A protein surface that mixes greasy side chains with charged ones sets a binder an awkward problem: it has to cover the hydrocarbon without stranding a charge away from water. The site considered here, on the bacterial response regulator OmpR from Chitinibacteraceae, is such a surface.

Target sequence: MSTELSILYVEDNAMLRATLLEYLEETGHQVVAVATAEDALVELDRQRFHILLTDVSLPGKSGIELGRETYARFPETRIILATGFDLANDQSKINIPGATLLPKPFDLDRVDDALAEIAASLS

Starting minibinder, 77 residues: RRRRRRARSAEAALEFLYRLAERFPDDNNEPFREFADAIESGESAEEIEKYAKRFSDDDLDVLAILFERYVRYLRRD

The two are predicted to dock like this:
Amino acid sequence: MSTELSILYVEDNAMLRATLLEYLEETGHQVVAVATAEDALVELDRQRFHILLTDVSLPGKSGIELGRETYARFPETRIILATGFDLANDQSKINIPGATLLPKPFDLDRVDDALAEIAASLS
Amino acid sequence: RRRRRRARSAEAALEFLYRLAERFPDDNNEPFREFADAIESGESAEEIEKYAKRFSDDDLDVLAILFERYVRYLRRD
């Protein structure tokens, strides 16, 4: 919470996107929030982020596909996948080295811990 | 005293719901507004549950986040 992170947040549901965006900004982070993986790739081409936080279930390109592309093209960006319980327990199907899985529905303590762990690794 | 804390707690939760709903076009916020209105008007638990059952999984995520922020707010008092 003391370290400001630059976060690209991808979520197609407008209310959920705004709700978590508001929380992340209130806790001190810089957030760019977009609705699709395609828009996320545009933002990744425009600027660098400490974190890609993406919902797995997106229209069109999935969050897993986005994560794989981000890992290949922007290796300094850490990847957090927001997903349901079943996929959160089956990391073998994700194949994105170093990705963090956050189960939905979001537990804000777990969100805070994941961000703090990444912030510590940047030191 | 407990009833007053519950009234303030419910009012704080309703305030978050209404503020969040106002950030979106009317089409996207209506279920949350209707749910908040039902609570504020004092509809029965059974009627309120019918509104809650219409929420999608993403809507439930919104509620979970709002609830946790609300719990954190209460613990500041």

All structures were computed, and changes in binding reflect how a prediction model judged each interface, with nothing measured. Each variant was built on the best design so far, the baseline, and compared with it.

## Variant 1: A21N, R72S

The starting binder had no reliable pose, so A21 in helix 1 and R72 in helix 4 had no assignable partners. With A21N and R72S, predicted binding was weaker. The pose remained uncertain, leaving no contacts to explain the drop.

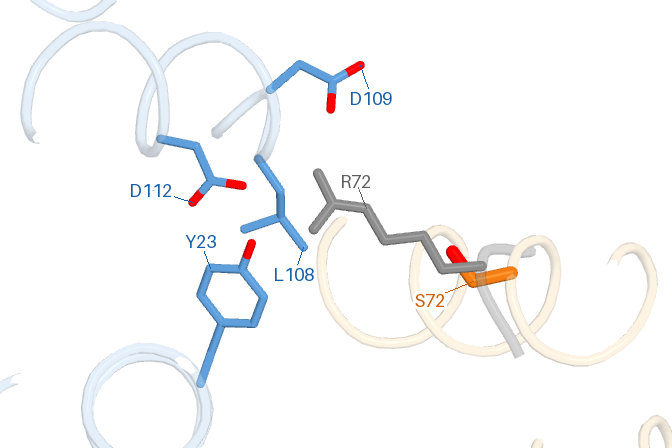
R72S near target Y23, L108, D109 and D112, with the old side chain gray, the new one orange and target residues blue. Here and below, any dashes link polar atoms that lie close in one sampled model; the discussion ignores those that don't recur across predictions.

## Variant 2: F32W, D59N, D61Y, E68R

F32W enlarged an aromatic in helix 2, while D59N, D61Y and E68R removed acids from helix 4, all at positions without known contacts. Predicted binding weakened. Again no dependable pose emerged, and the start remained the baseline.

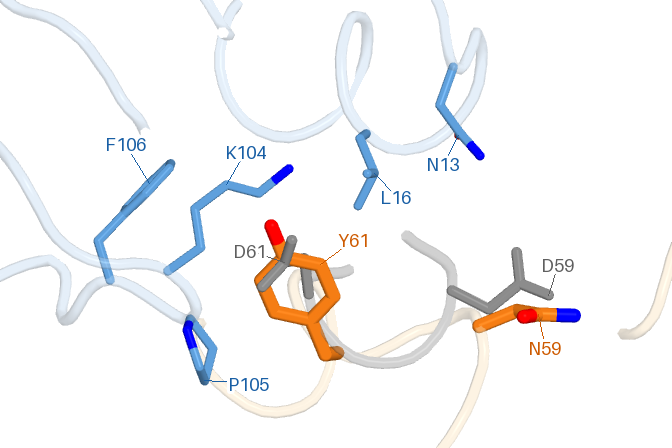
D61Y and D59N near target N13, L16, K104, P105 and F106.

## Variant 3: E68G, R69M

E68G and R69M replaced neighboring charged residues in helix 4, neither yet placed against the target. Predicted binding became stronger, and both were kept.

The binder now had a defined pose, with M69 against target Y23 and G68 grazing target L108. Methionine suits an aromatic face, and losing glutamate may have eased the approach to an acidic region, though the two effects could not be separated.

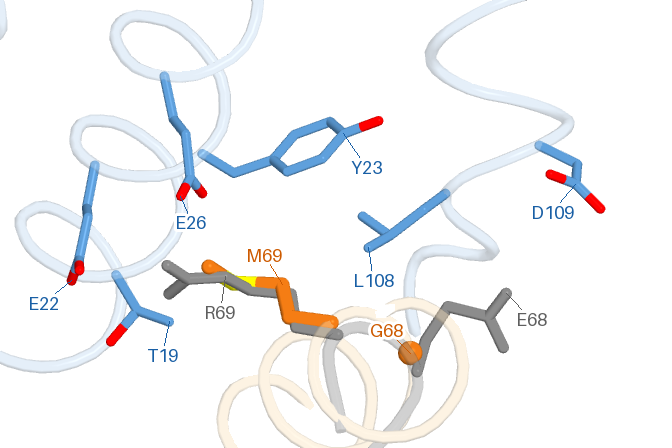
R69M and E68G near target T19, E22, Y23, E26, L108 and D109.

## Variant 4: Y73R

Y73R replaced a helix 4 tyrosine that had no lasting target contact. Predicted binding was essentially unchanged, so the baseline stayed. R73 formed a salt bridge with target E26, but exposed ion pairs often gain little over contact with water.

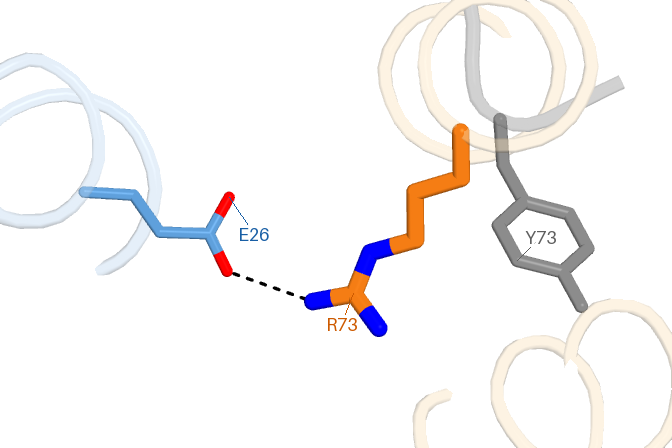
Y73R beside target E26.

## Variant 5: D58E, D61L, R72L

D58E, D61L and R72L all altered helix 4. D58 had hydrogen-bonded to target N13, near the like-charged E11. D61 had packed on target L16 and P105 and paired with K104. R72 had hydrogen-bonded to target Y23, lain against L108 and formed salt bridges with D109 and D112.

Predicted binding was much weaker, and the pose became unreliable. Disturbing polar anchors at both ends of the helix was a plausible cause.

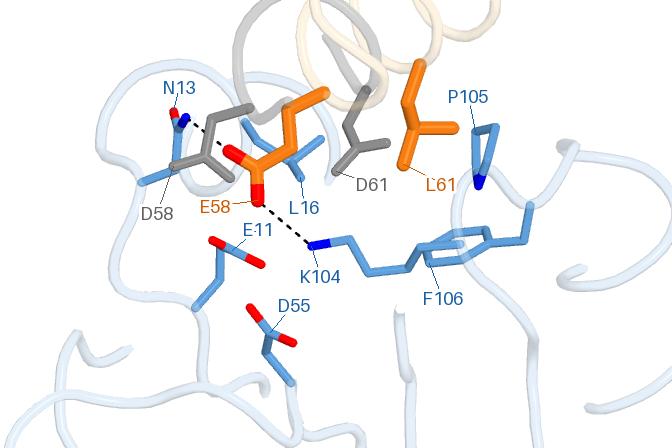
D58E and D61L near target E11, N13, L16, D55, K104, P105 and F106.

## Variant 6: N28H, L60H, D61E, R72A

N28H and L60H changed residues that only brushed target M15 and P105, respectively. D61E lengthened the partner of target K104, and R72A truncated the partner of D109 and D112. The result was weaker predicted binding, with no trustworthy pose. Position 61 kept its charge, which made the lost arginine a suspect, though an unproven one.

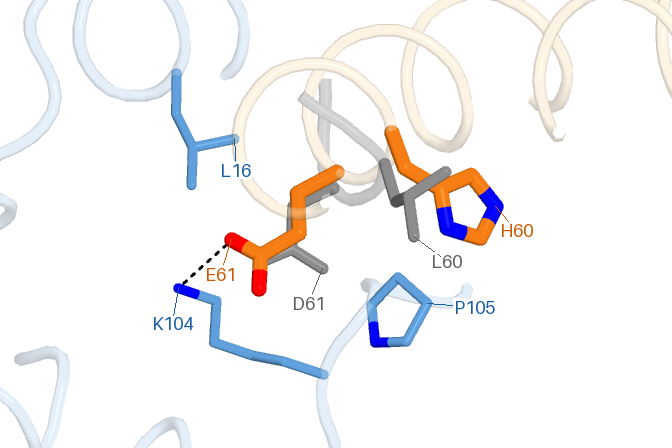
D61E and L60H near target L16, K104 and P105.

## Variant 7: F16M, D61Q, V62I, A64L

F16M changed a helix 1 residue off the interface, alongside D61Q, V62I and A64L. D61 had paired with target K104, V62 had rested on target M15 and L16, and A64 had skimmed P105 and F106. Predicted binding strengthened, and all four were carried forward.

Q61 gave up the salt bridge but packed on target L16, P105 and F106 and hydrogen-bonded to the F106 backbone. I62 kept valine's partners and L64 settled onto target P105, although binder I65 lost touch with F106. Fuller coverage of this nonpolar patch probably helped.

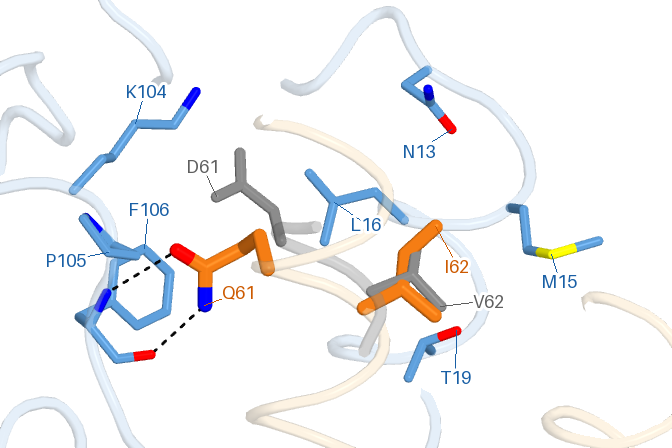
D61Q and V62I near target N13, M15, L16, T19, K104, P105 and F106.

## Variant 8: Q61K, L64A, I65V, R72F

Q61K changed the hydrogen-bond partner of target F106. L64A and I65V trimmed side chains lying on target P105 and on T19, L20 and L108, respectively, while R72F removed the partner of target D109 and D112.

Predicted binding fell sharply, and the model no longer placed the binder with confidence. Thinner packing, lost salt bridges and a lysine near target K104 could each have contributed.

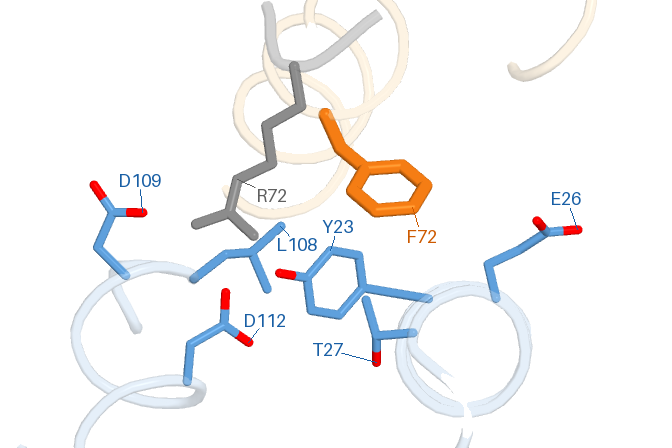
R72F near target Y23, E26, T27, L108, D109 and D112.

## Variant 9: L17E, D58L

L17E changed a noncontacting helix 1 residue, and D58L removed the hydrogen bond to target N13. Predicted binding held about level, and neither was adopted. L58 packed against target N13 and L16, perhaps repaying the lost bond with nonpolar contact.

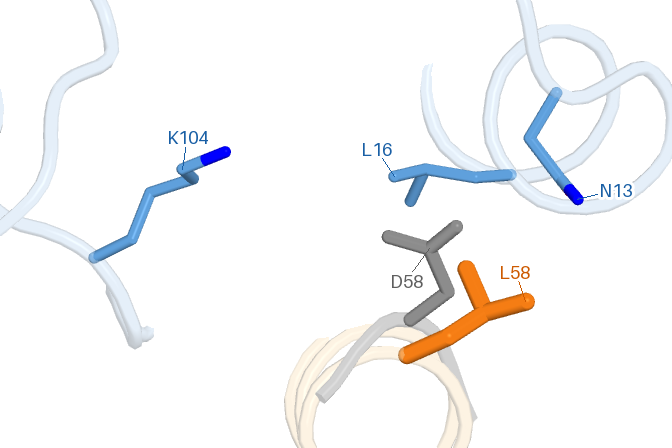
D58L near target N13, L16 and K104.

## Variant 10: L14A, V71L, Y73R

L14A in helix 1 joined V71L and Y73R in helix 4, all at positions without steady target contact. The trio gave stronger predicted binding and became the baseline.

None of the new residues held a contact either, but binder F24 gained one with target A18. Since Y73R alone had been neutral, a subtle repacking of the binder may have been responsible.

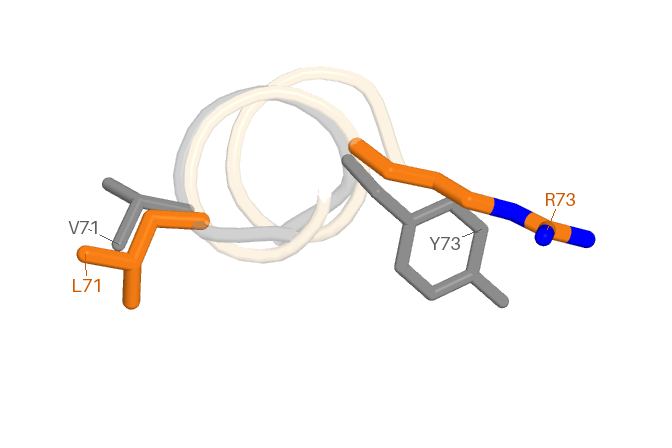
Y73R and V71L, with no target residue close enough to draw.

## Variant 11: E49K

E49K reversed a charge in helix 3, where the glutamate had no steady target partner. Predicted binding was weaker. K49 made no contact either, yet binder L20 slipped off target M15, and binder F24 off A14 and A18. The effect appeared indirect, and the contacts did not reveal its route.

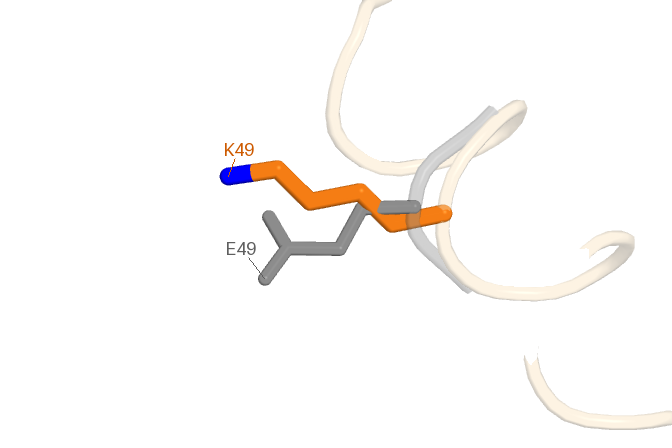
E49K, with the old binder laid onto the new pose and no target residue close enough to draw.

## Variant 12: K50A, D58L

K50A removed a noncontacting lysine from helix 3, and D58L returned. In this baseline, D58 not only bonded to target N13 and packed on L16 but also formed a salt bridge with K104. Predicted binding was far weaker.

L58 again lay on target N13 and L16, and binder R72 gained packing on Y23. Unlike in variant 9, leucine now cost a salt bridge, which might explain the difference, though K50A could have contributed.

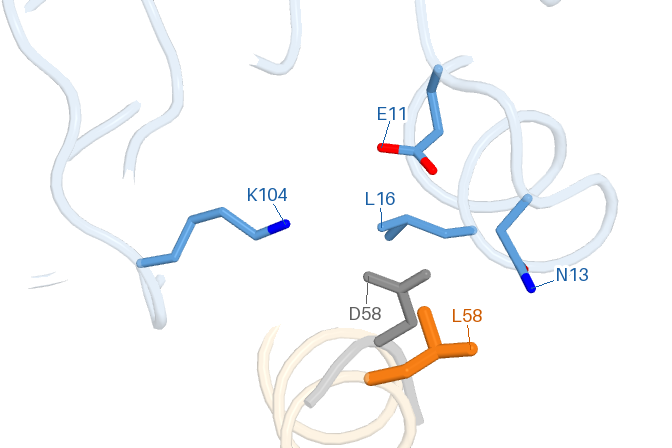
D58L near target E11, N13, L16 and K104.

## Variant 13: A52I

A52I enlarged a helix 3 residue that had no steady contact with the target. Stronger predicted binding made this the baseline. I52 also stayed off the interface, and binder D58 lost its packing on target L16, so the contacts did not explain the gain.

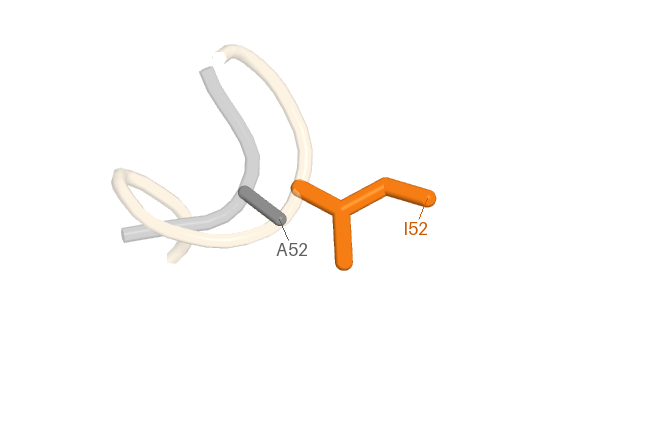
A52I, with no target residue close enough to draw.

## Variant 14: F24V, R72H

F24V shrank a loop residue covering target A14, M15 and A18, while R72H replaced the arginine engaging target Y23, L108, D109 and D112. A large loss of predicted binding followed.

V24 reached only M15, and H72 merely grazed Y23, L108 and D112. Histidine is shorter than arginine and mostly uncharged, so lost reach at both positions and the missing salt bridges were likely causes.

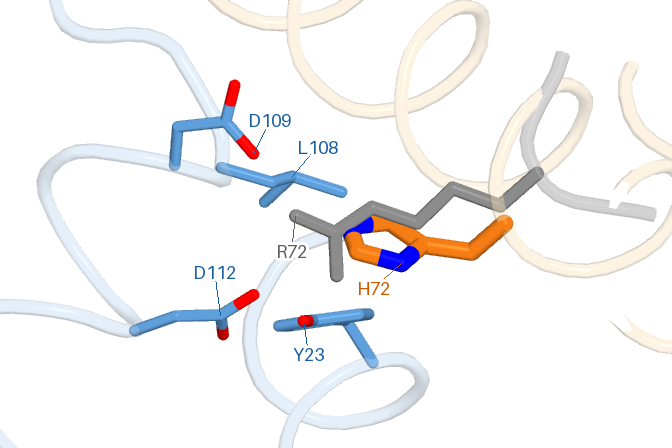
R72H near target Y23, L108, D109 and D112.

## Variant 15: R1H, Q61V

R1H changed the noncontacting first residue. Q61V replaced the glutamine that packed on target L16 and F106 and bonded to the F106 backbone. Predicted binding grew stronger, and both were kept.

V61 nestled against target L16, K104, P105 and F106. Binder D57, D58 and L60 gained packing on target K104, L16 and P105, respectively, while D58 stopped packing on N13. Compact valine may have let the helix sit closer, though it was not tested alone.

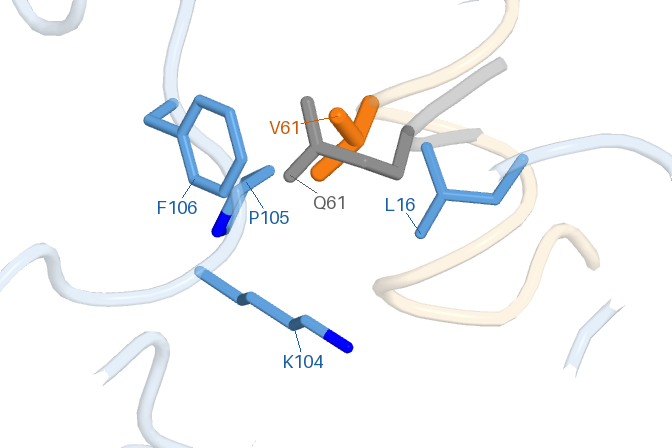
Q61V near target L16, K104, P105 and F106.

## Variant 16: R23L, D58L, V61Q

R23L changed a helix 1 residue that brushed target A18 and E22. D58L removed the polar partner of target N13 and K104, and V61Q replaced the valine lying on the K104 to F106 loop. Predicted binding came out much weaker.

L23 made no steady contact, L58 lay on target N13 and L16, and Q61 regained its backbone bond. Binder D57 and L64 lost their packing on target K104 and D107. Losing the hold on K104 was a plausible cause.

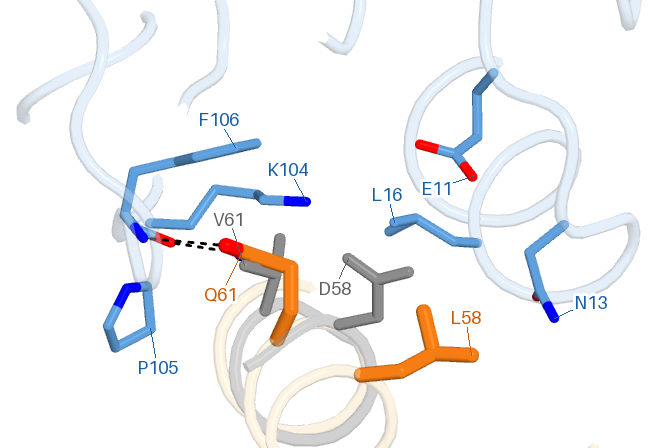
V61Q and D58L near target E11, N13, L16, K104, P105 and F106.

## What this target wants

Variant 15 was the best overall, with a confidently modelled interface and far stronger predicted binding than the start.

Final sequence: HRRRRRARSAEAAAEMLYRLAERFPDDNNEPFREFADAIESGESAEEIEKYIKRFSDDDLVILLILFGMYLRRLRRD

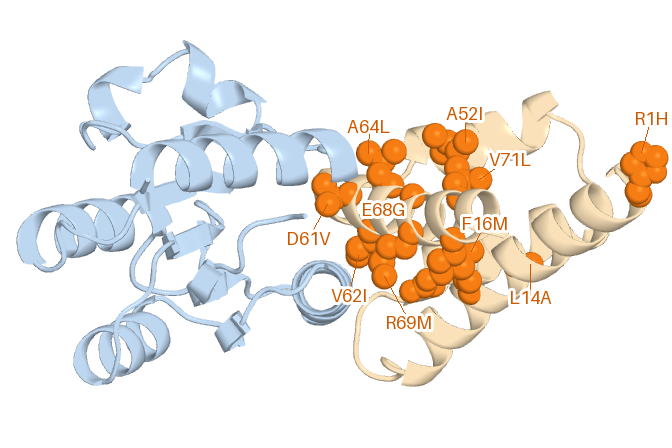
The whole final complex, with the target pale blue, the binder pale orange and side chains that differ from the start as orange spheres.

The predictions favor a helix 4 with a nonpolar middle and charged ends. In the middle, compact V61 fits between target L16 and the K104 to F106 loop, I62 and I65 cover target M15, L16, T19, L20 and L108, and M69 lies on Y23. Binder L20, F24 and F32 gather around target M15 from the side.

At one end, the predictions favor aspartate at 58, paired with target N13 and K104 despite nearby E11. At the other, they favor arginine at 72, facing target D109 and D112. Every variant that replaced it did worse, although always alongside other mutations. Binder R73 ended up paired with target E22 and E26, but added little when tried alone.

The changes to avoid, on these predictions, are stripping those charged anchors, shrinking the hydrophobic residues at binder positions 24, 64 and 65, and assuming that a position off the interface, such as 49, is free to vary.